# Side-chain changes in a minibinder against a bacterial DUF3179 protein

The target is a bacterial DUF3179 domain-containing protein, or possibly one domain of it: MACGGPDPTLAPTQPDPTSANLEPTSIIPEGSSVVPKLVPDVDKSIHSVPLEDIFFDTSGTVNARFVPLSEISDELQADLRDAIIPVDLPVYGGSDALPWLEDDDLVLGYESGDEAFAYPINILNFHEMVNDVIGGDPVLITYCPLCVSGVVFSREVDGQTLTFGNTSALYQSDLVLYDHQTGTYWFQVAGEAVVGTMTGSHLDSLPSATMPWGRWKSLHPDTLLLTGVEGGLETFLRGPPTATVSGAGTKKS

The starting design is an 84-residue minibinder: MEKNLTKKEFKKELKEVLKKYFGDDFSLYNVPPPFEEYYENRKALLLIVRKKPISKEELLEIVKKKFKNAEVEPMGQGKFIVYI

In silico complex, binder last:
Amino acid sequence: MACGGPDPTLAPTQPDPTSANLEPTSIIPEGSSVVPKLVPDVDKSIHSVPLEDIFFDTSGTVNARFVPLSEISDELQADLRDAIIPVDLPVYGGSDALPWLEDDDLVLGYESGDEAFAYPINILNFHEMVNDVIGGDPVLITYCPLCVSGVVFSREVDGQTLTFGNTSALYQSDLVLYDHQTGTYWFQVAGEAVVGTMTGSHLDSLPSATMPWGRWKSLHPDTLLLTGVEGGLETFLRGPPTATVSGAGTKKS
Amino acid sequence: MEKNLTKKEFKKELKEVLKKYFGDDFSLYNVPPPFEEYYENRKALLLIVRKKPISKEELLEIVKKKFKNAEVEPMGQGKFIVYI
């Protein structure tokens, strides 16, 4: 499983707290993960991979089958966006903040300057990505449960800070992300835009490592640990994605 | 009787069943306690099946060979909650 070698980039439009990010109010709450009326449709005429090789998992419908991007209706595509909800306003605690997290549980670990961050795989299995600003840098933490592949990226791309969501599609059994600004589809493990107006653009990877929690704590006794999302435990507990798709993508109600 | 298994015992026994059908092409994770409360007093595990597509019905048939009261909830992208 590939983890890239990242380049740090500059912060997005918001200033960044340099201490524990218990309440990252500097991130613009544009990042409600459900912004369907403001997200451009992906431009399928621009692509670097065959559209028929990108599949949506429609589990939970009567015909729960994979549907290729070349055949999916616009309505179903919009309904599946962010059905696996990204973490846009992460809440962190200290290393003892999750008593249920065992030393043998895996975390995705990320270092920025003198700060260390741990993302429990148990949690990422339900959310798969985190949009954040860490050390002044706009970052995207990603984890693909199927590929067992965690990669942290800079969200600075071609002079623009992007925010990311989950298409609920897969390419080569790996996550396909989309950016909220252009609707472009990105192949997670490679950090590469593959469908849409930004096709050919690249996310710069940043160093990260997947390891047991006990080992991460030993290396980083002062680590911060993802514990939740702004809005509290109730928002976080909606984590199991369901095929019960809301009316997302409809016009303003 | 299945309700008398600990979660650790459930995970170990389920792993043995799954290995017969999937080899090493799966992962089992604990469902964190806040999410596990959604399943009330039942023990729940997250199963990720890699490389082989499988339906809820096919998976349930496999699991019920050992755990007759098991239920399976698909979550997409090869992810399933298995609970007893």
């Amino acid at each position: 499983m590939a983890c890239g070698g990242p380049d740090p980039t500059l912060a997005p439009t918001q200033p960044d707290p340099t201490s524990a990010n218990l309440e990252p109010t500097s991130i613009i709450p544009e990042g409600s993960s459900v912004v369907p009326k403001l997200v451009p449709d992906v431009d399928k005429s621009i692509h670097s991979v065959p559209l028929e090789d990108i599949f949506f998992d429609t589990s939970g419908t009567v015909n729960a089958r994979f549907v290729p991007l070349s055949e999916i209706s616009d309505e179903l595509q919009a309904d599946l966006r962010d059905a696996i909800i990204p973490v846009d306003l992460p809440v962190y605690g200290g290393s003892d903040a999750l008593p249920w997290l065992e030393d043998d549980d895996l975390v995705l670990g990320y270092e920025s300057g003198d700060e260390a961050f741990a993302y429990p795989i148990n949690i990422l299995n339900f959310h798969e990505m985190v949009n954040d600003v860490i050390g002044g840098d706009p970052v995207l933490i990603t984890y693909c449960p199927l590929c067992v592949s965690g990669v942290v990226f800079s969200r600075e791309v071609d002079g623009q800070t992007l925010t990311f969501g989950n298409t609920s599609a897969l390419y080569q059994s790996d996550l396909v992300l989309y950016d909220h600004q252009t609707g472009t589809y990105w192949f997670q493990v490679a950090g590469e835009a593959v469908v849409g107006t930004m096709t050919g653009s690249h996310l710069d990877s940043l160093p990260s490592a997947t390891m047991p929690w006990g080992r991460w704590k030993s290396l980083h006794p002062d680590t911060l640990l993802l514990t939740g999302v702004e809005g509290g435990l109730e928002t976080f507990l909606r984590g199991p994605p369901t095929a019960t798709v809301s009316g997302a993508g409809t016009k303003k109600s | 009787m299945e309700k008398n298994l600990t979660k650790k015992e459930f995970k170990k026994e389920l792993k043995e069943v799954l290995k017969k059908y999937f080899g090493d092409d799966f992962s089992l994770y604990n469902v964190p306690p806040p999410f596990e409360e959604y399943y009330e007093n039942r023990k729940a595990l997250l199963l990720i099946v890699r490389k082989k597509p499988i339906s809820k019905e096919e998976l349930l048939e496999i699991v019920k060979k050992k755990f007759k009261n098991a239920e399976v909830e698909p979550m997409g992208q090869g992810k399933f909650i298995v609970y007893i």

The site centers on a helical stretch of the target carrying N122, N125 and F126. In the starting design, binder V31, F35, M75 and I81 gather around that phenylalanine, while prolines at 32 to 34 lie against target W100. Binder I48 and R50 meet the target's P145–L146 loop, and binder K79 forms a salt bridge with target E128.

Every structure and outcome here is computed, and none has been measured. Each mutant is compared with the parent sequence, meaning the best design up to that point.

## P34E+K56A+M75L

P34E+K56A+M75L brings a predicted gain in affinity and becomes the parent sequence. In the binder's second helix, P34 touches target W100, L233 and L237, whereas its glutamate replacement finds no steady partner. Position 56 has no lasting contact either way, and leucine at 75, in the third strand, keeps methionine's packing against target F126.

The binder also shifts: its L46 reaches target F126 and its Q77 hydrogen-bonds to the backbone of target S168, while its P32, F35 and I48 give up some packing. The new seating may be what helps, but no single change can take the credit.

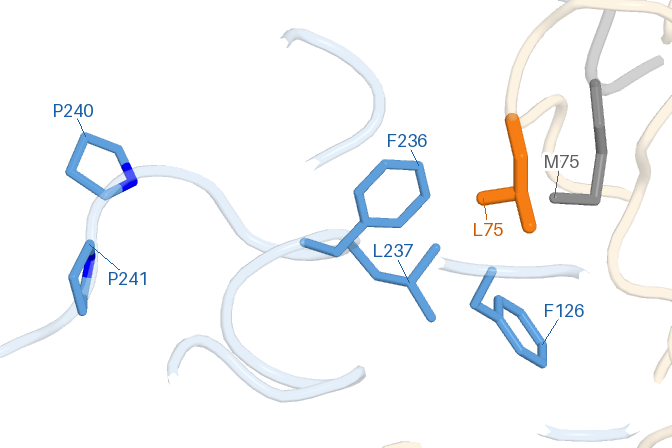
M75L near target F126, F236 and L237, with the old side chain in gray, the new one in orange and target residues in blue. Each close-up shows one of several predicted models, with close polar atoms joined by dashes; the description keeps to bonds found in a majority of the models.

## I48V+I54R

With I48V+I54R, predicted binding stays about the same, so the parent sequence stands. Shortening residue 48 in the second strand keeps its contact with target P145 but loses target N125. Loop position 54 has no steady partner as isoleucine or arginine. The edge of this strand seems to tolerate a little less bulk.

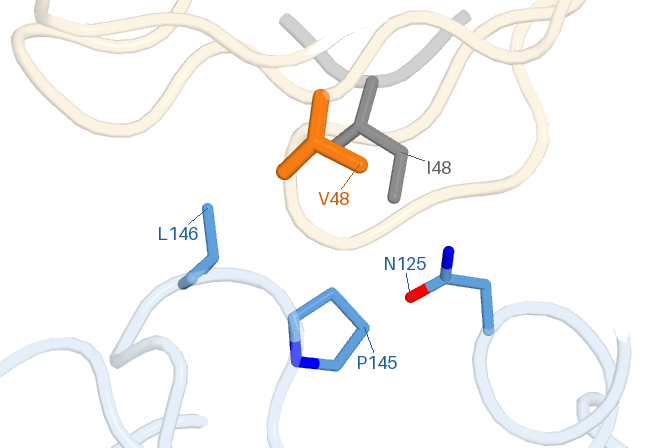
I48V beside target N125, P145 and L146.

## Q77M

The modelled interface of Q77M is about as good as that of the parent sequence, which stays. This loop glutamine packs against target I84 and hydrogen-bonds to the S168 backbone. Methionine instead lies against target D57 and L170, bonding to D57 through its own backbone. One set of contacts plausibly compensates for the other.

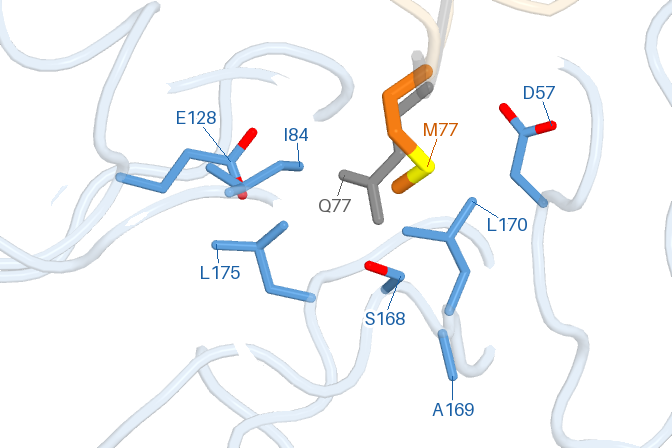
Q77M among target D57, I84, S168 and L170.

## F35I

Judged against the parent sequence, F35I improves predicted binding and is carried forward. Phenylalanine at this second-helix position touches only target L237. Isoleucine keeps that contact and adds target F126, and as the binder resettles, its Y38 also reaches L237. The compact, branched side chain may let the helix sit more snugly on this hydrophobic patch. Because the change comes alone, the gain belongs to it.

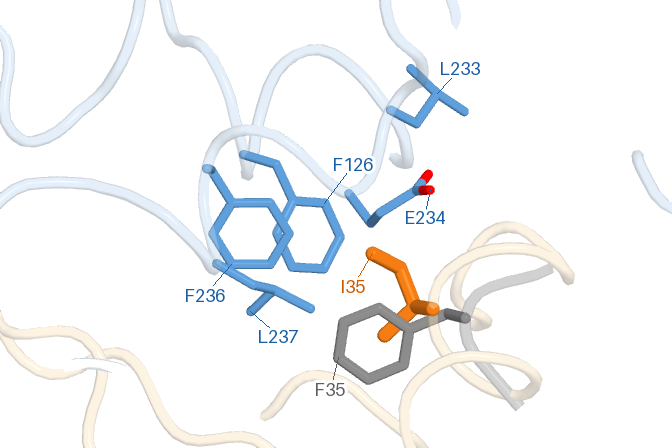
F35I near target F126, F236 and L237.

## I35F+Y38R

The calculations indicate that I35F+Y38R is roughly neutral for complex formation, and it is not kept. The restored phenylalanine holds on to target F126 and L237 and adds F236. Arginine at 38, a turn along the helix, reaches beyond tyrosine's partner L237 to target G239, P240 and P241, hydrogen-bonding to the G239 backbone. Those additions might offset the return to phenylalanine, though the pair cannot be separated.

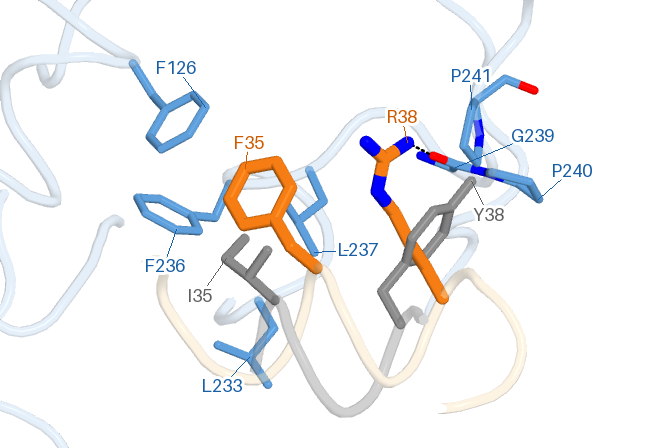
Y38R and I35F with target F126, F236, L237 and G239 to P241.

## E73T

Predicted affinity after E73T turns out essentially unchanged, leaving the parent sequence in place. This third-strand glutamate trades its salt bridge with target K252 for a threonine hydrogen bond to target T244. Both partners lie near the target's C terminus, where polar contacts may be worth little.

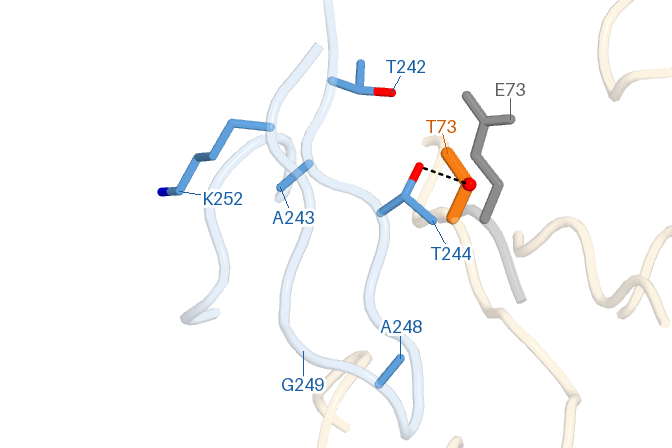
E73T near target T244 and K252.

## L47V+E73V

L47V+E73V comes out at predicted parity and is set aside. Second-strand residue 47 has no steady target contact before or after. Valine at 73 gives up the K252 salt bridge and only grazes target T242 and T244, while binder K79 picks up target P145. With neither threonine nor valine showing a clear cost, that salt bridge looks dispensable.

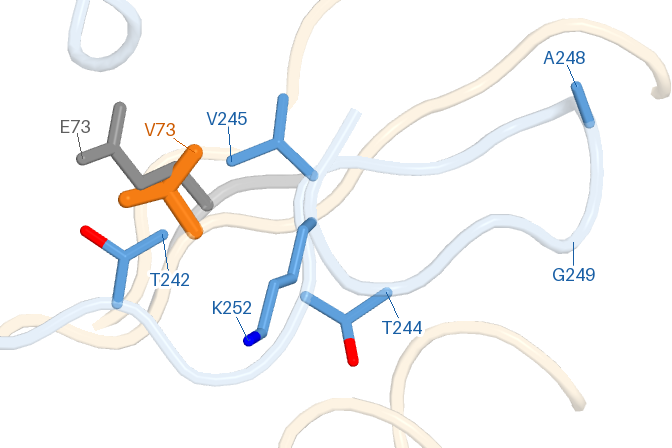
E73V near target T242, T244 and K252.

## N30R+V72L+Y83F

Making N30R+V72L+Y83F would probably leave binding as it is, so the parent sequence remains. Loop residue 30 keeps its backbone hydrogen bond to target N122, and arginine adds salt bridges to target E102 and D105 plus a hydrogen bond to the W100 backbone. L72 forms a backbone bond with target V245, which valine only brushed, and F83 just reaches target T244.

A positive charge suits that acidic patch, so the contacts alone do not explain the tie. Exposed salt bridges often repay little more than the cost of shedding water.

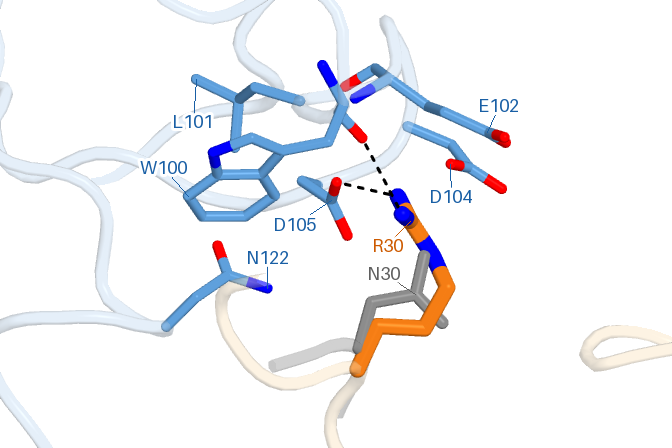
N30R with target W100, E102, D105 and N122.

## P53A

P53A is likely to bind about as well as the parent sequence and is not adopted. The loop proline rests against target F66, and alanine loses that contact, which suggests that it contributes little.

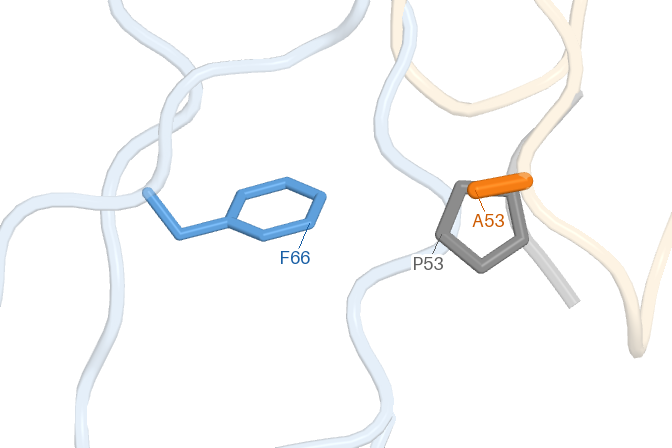
P53A beside target F66.

## N30K+G76L

Compared with the parent sequence, N30K+G76L gives stronger predicted binding, and both changes are kept. Lysine at 30 retains the backbone bond to target N122, forms salt bridges with E102 and D105, and both packs against W100 and hydrogen-bonds to its backbone. In the third strand, G76 only skims target D57 and S59, but leucine reaches the hydrophobic pair of target L80 and I84. As the binder shifts, its I48 regains target L146, its K79 touches P145, and its I54 backbone bonds to R65.

Arginine at 30 made similar salt bridges in a mutant that tied, which hints that the leucine matters. Neither change is tested alone, however.

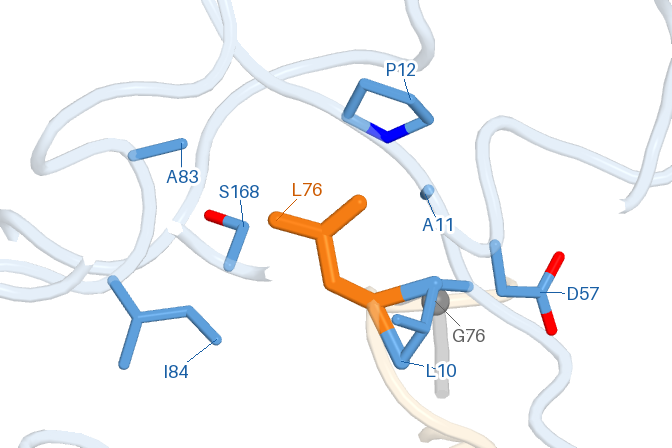
G76L near target D57, A83 and I84.

## I35F+L76G

The calculations indicate that I35F+L76G disfavors complex formation, so the parent sequence holds. Phenylalanine at 35 keeps isoleucine's contacts with target F126 and F236 and adds L233 and L237. Glycine at 76 abandons target L80 and I84, and binder I48, Q77 and K79 lose packing as the pose moves.

Both changes undo parts of earlier gains, and either could be responsible. Touching more residues at 35 is evidently not enough, and neither is keeping K30.

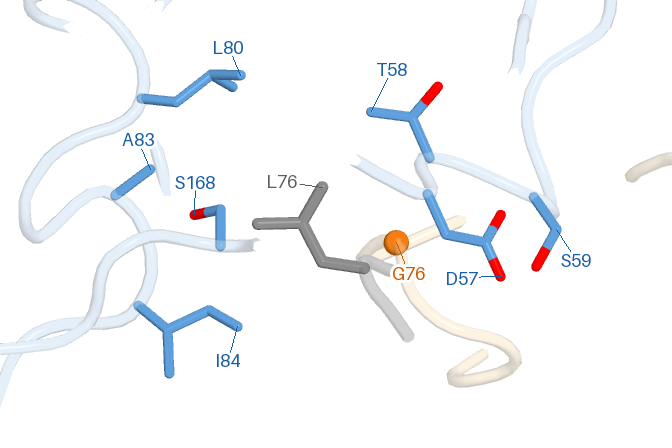
L76G near target S59, L80 and I84.

## L75Q

Modelled affinity following L75Q is about the same, and leucine stays. Glutamine lets go of target F126 and makes only glancing contact with target G60 and L237. Losing hydrophobic packing might be expected to hurt, but the other binder residues around F126 may cover it well enough.

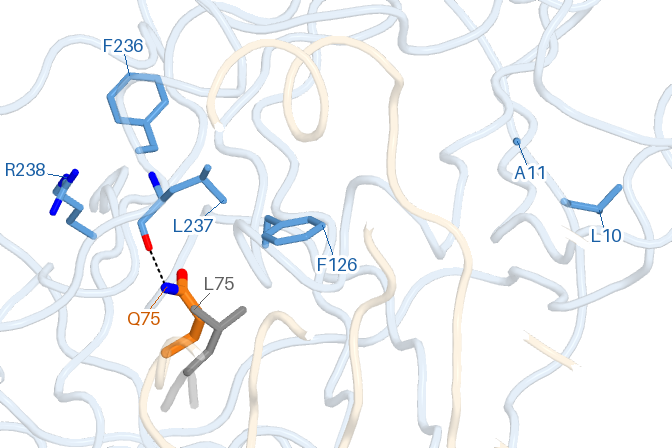
L75Q near target F126, F236 and L237.

## E34Q

E34Q yields predicted parity and is not carried forward. In the current parent sequence, this helix glutamate leans on target L233, which glutamine only brushes. With no salt bridge to lose, the negative charge appears unnecessary.

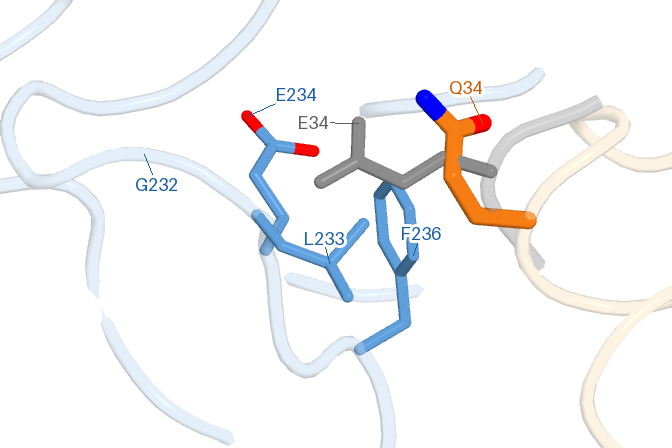
E34Q beside target G232, L233 and E234.

## V49M+L75I+F80W

Introducing V49M+L75I+F80W would probably compromise binding, and the parent sequence is retained. Residue 49 stays at the fringe of target L146, isoleucine at 75 keeps target F126 and adds F236, and tryptophan at 80 just grazes target G60. In the shifted pose, binder I54 loses its bond to target R65 and binder K79 leaves P145.

These contacts do not clearly explain the loss. Larger side chains at strand positions 49 and 80, which hardly face the target, might disturb the binder's own packing.

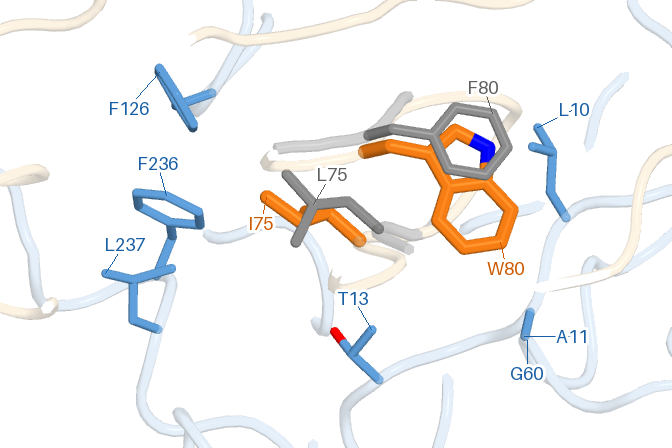
L75I and F80W with target G60, F126, F236 and L237.

## R50N

The predicted interface of R50N is on a par with that of the parent sequence, which stays. This loop arginine packs against target L146 and hydrogen-bonds to the P145 backbone. Asparagine keeps the packing and bonds to the L146 backbone instead, so a short neutral donor seems adequate. Binder I54 and K79 lose the same contacts as in the previous mutant, making those losses an unlikely sole cause of its decline.

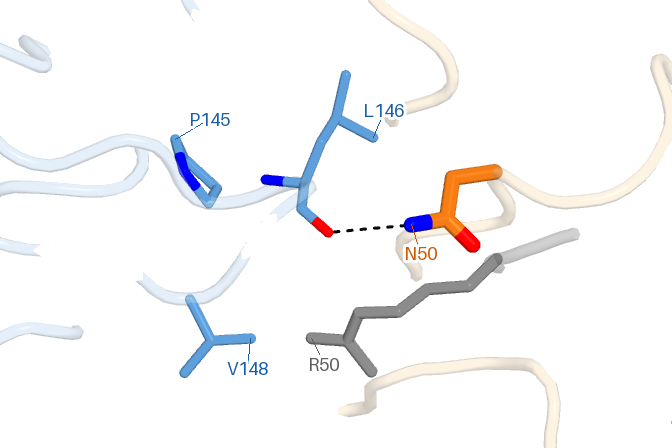
R50N beside target P145, L146 and V148.

## L46I+K79M

Against the parent sequence, L46I+K79M shows diminished predicted binding and is dropped. Isoleucine at 46 keeps leucine's partners, target N125 and F126. In the fourth strand, methionine at 79 packs against target N125, P145 and R238, but cannot reproduce lysine's salt bridge to E128 or its hydrogen bond to the N125 backbone. Losing that polar anchor is the likelier cause, although L46I may contribute.

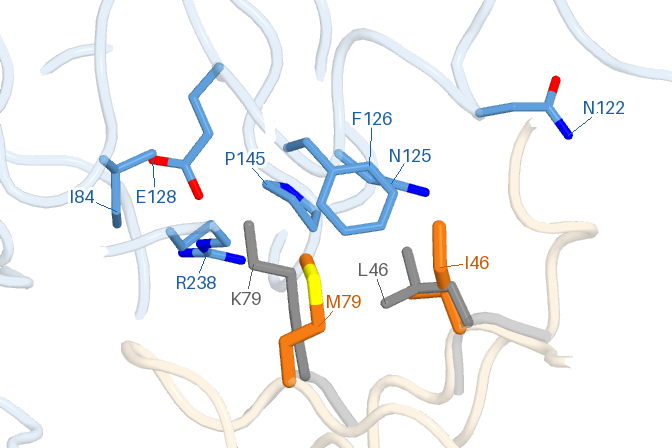
K79M and L46I with target N125, F126, E128 and P145.

## V31I+E34Y

In the calculations, V31I+E34Y is about neutral toward complex formation, so the parent sequence persists. Loop residue 31 packs against target F126 as either valine or isoleucine. Tyrosine at 34 leaves target L233 for G228 and G232 and hydrogen-bonds to target H127. Together with E34Q, this suggests that position 34 accepts quite different side chains.

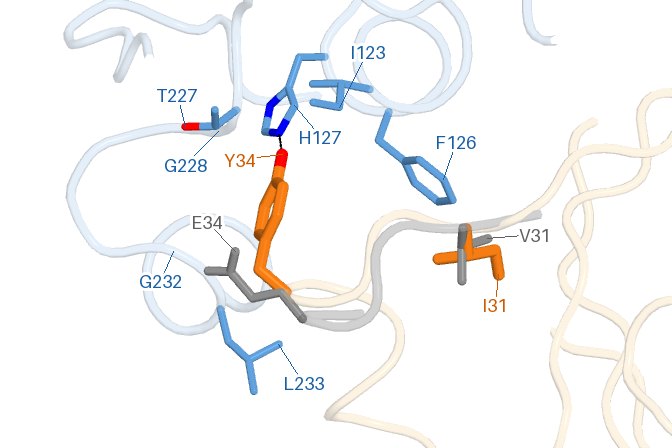
E34Y and V31I with target F126, H127, G228 and G232.

## Q77L

Predicted affinity with Q77L turns out much the same, and glutamine stays. Leucine keeps the packing against target I84 and L170 and touches S168, but the hydrogen bond to S168 gives way to one from the binder backbone to target D57. As with methionine, a hydrophobic residue here seems an even trade.

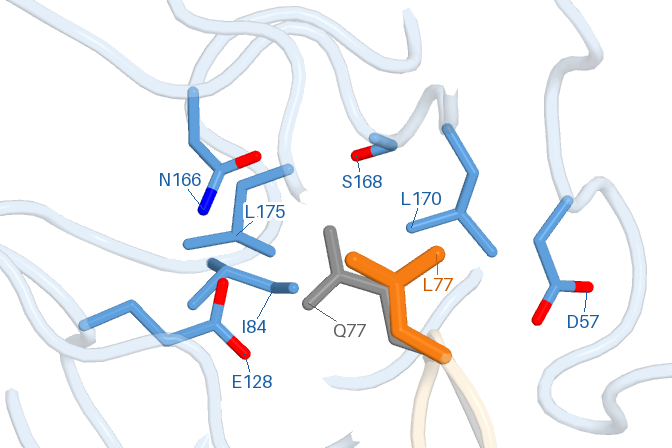
Q77L among target D57, I84, S168 and L170.

## The final design

The best design carries N30K+P34E+F35I+K56A+M75L+G76L: MEKNLTKKEFKKELKEVLKKYFGDDFSLYKVPPEIEEYYENRKALLLIVRKKPISAEELLEIVKKKFKNAEVEPLLQGKFIVYI

It is predicted to bind far better than the starting design, and its interface is modelled with confidence.

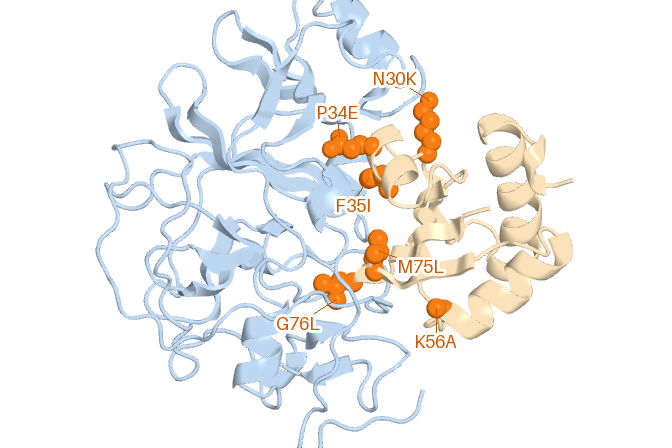
The final complex, with the target in pale blue, the binder in pale orange and the side chains that differ from the start as orange spheres.

## What this target wants

The predictions favor a hydrophobic collar around target F126, supplied by binder V31, I35, L46, L75 and I81, with P32 and P33 against target W100 and I48 against the P145–L146 loop. The clearest preference is isoleucine over phenylalanine at 35, the only gain from a lone change.

Around that core, they favor leucine at 76 reaching target L80 and I84, paired with lysine at 30 facing target E102 and D105. They also favor keeping lysine at 79, where it engages target E128 and the N125 backbone. The evidence for these positions comes from combined changes.

Positions 34, 50, 53, 73 and 77 tolerate the alternatives tried in the parent sequences, and even 75 accepts glutamine. The combinations to avoid, according to the predictions, are phenylalanine at 35 with glycine at 76, methionine at 79 with isoleucine at 46, and bulkier residues at 49 and 80 with isoleucine at 75. Extra contacts at the rim are not, by themselves, a reason to expect tighter binding.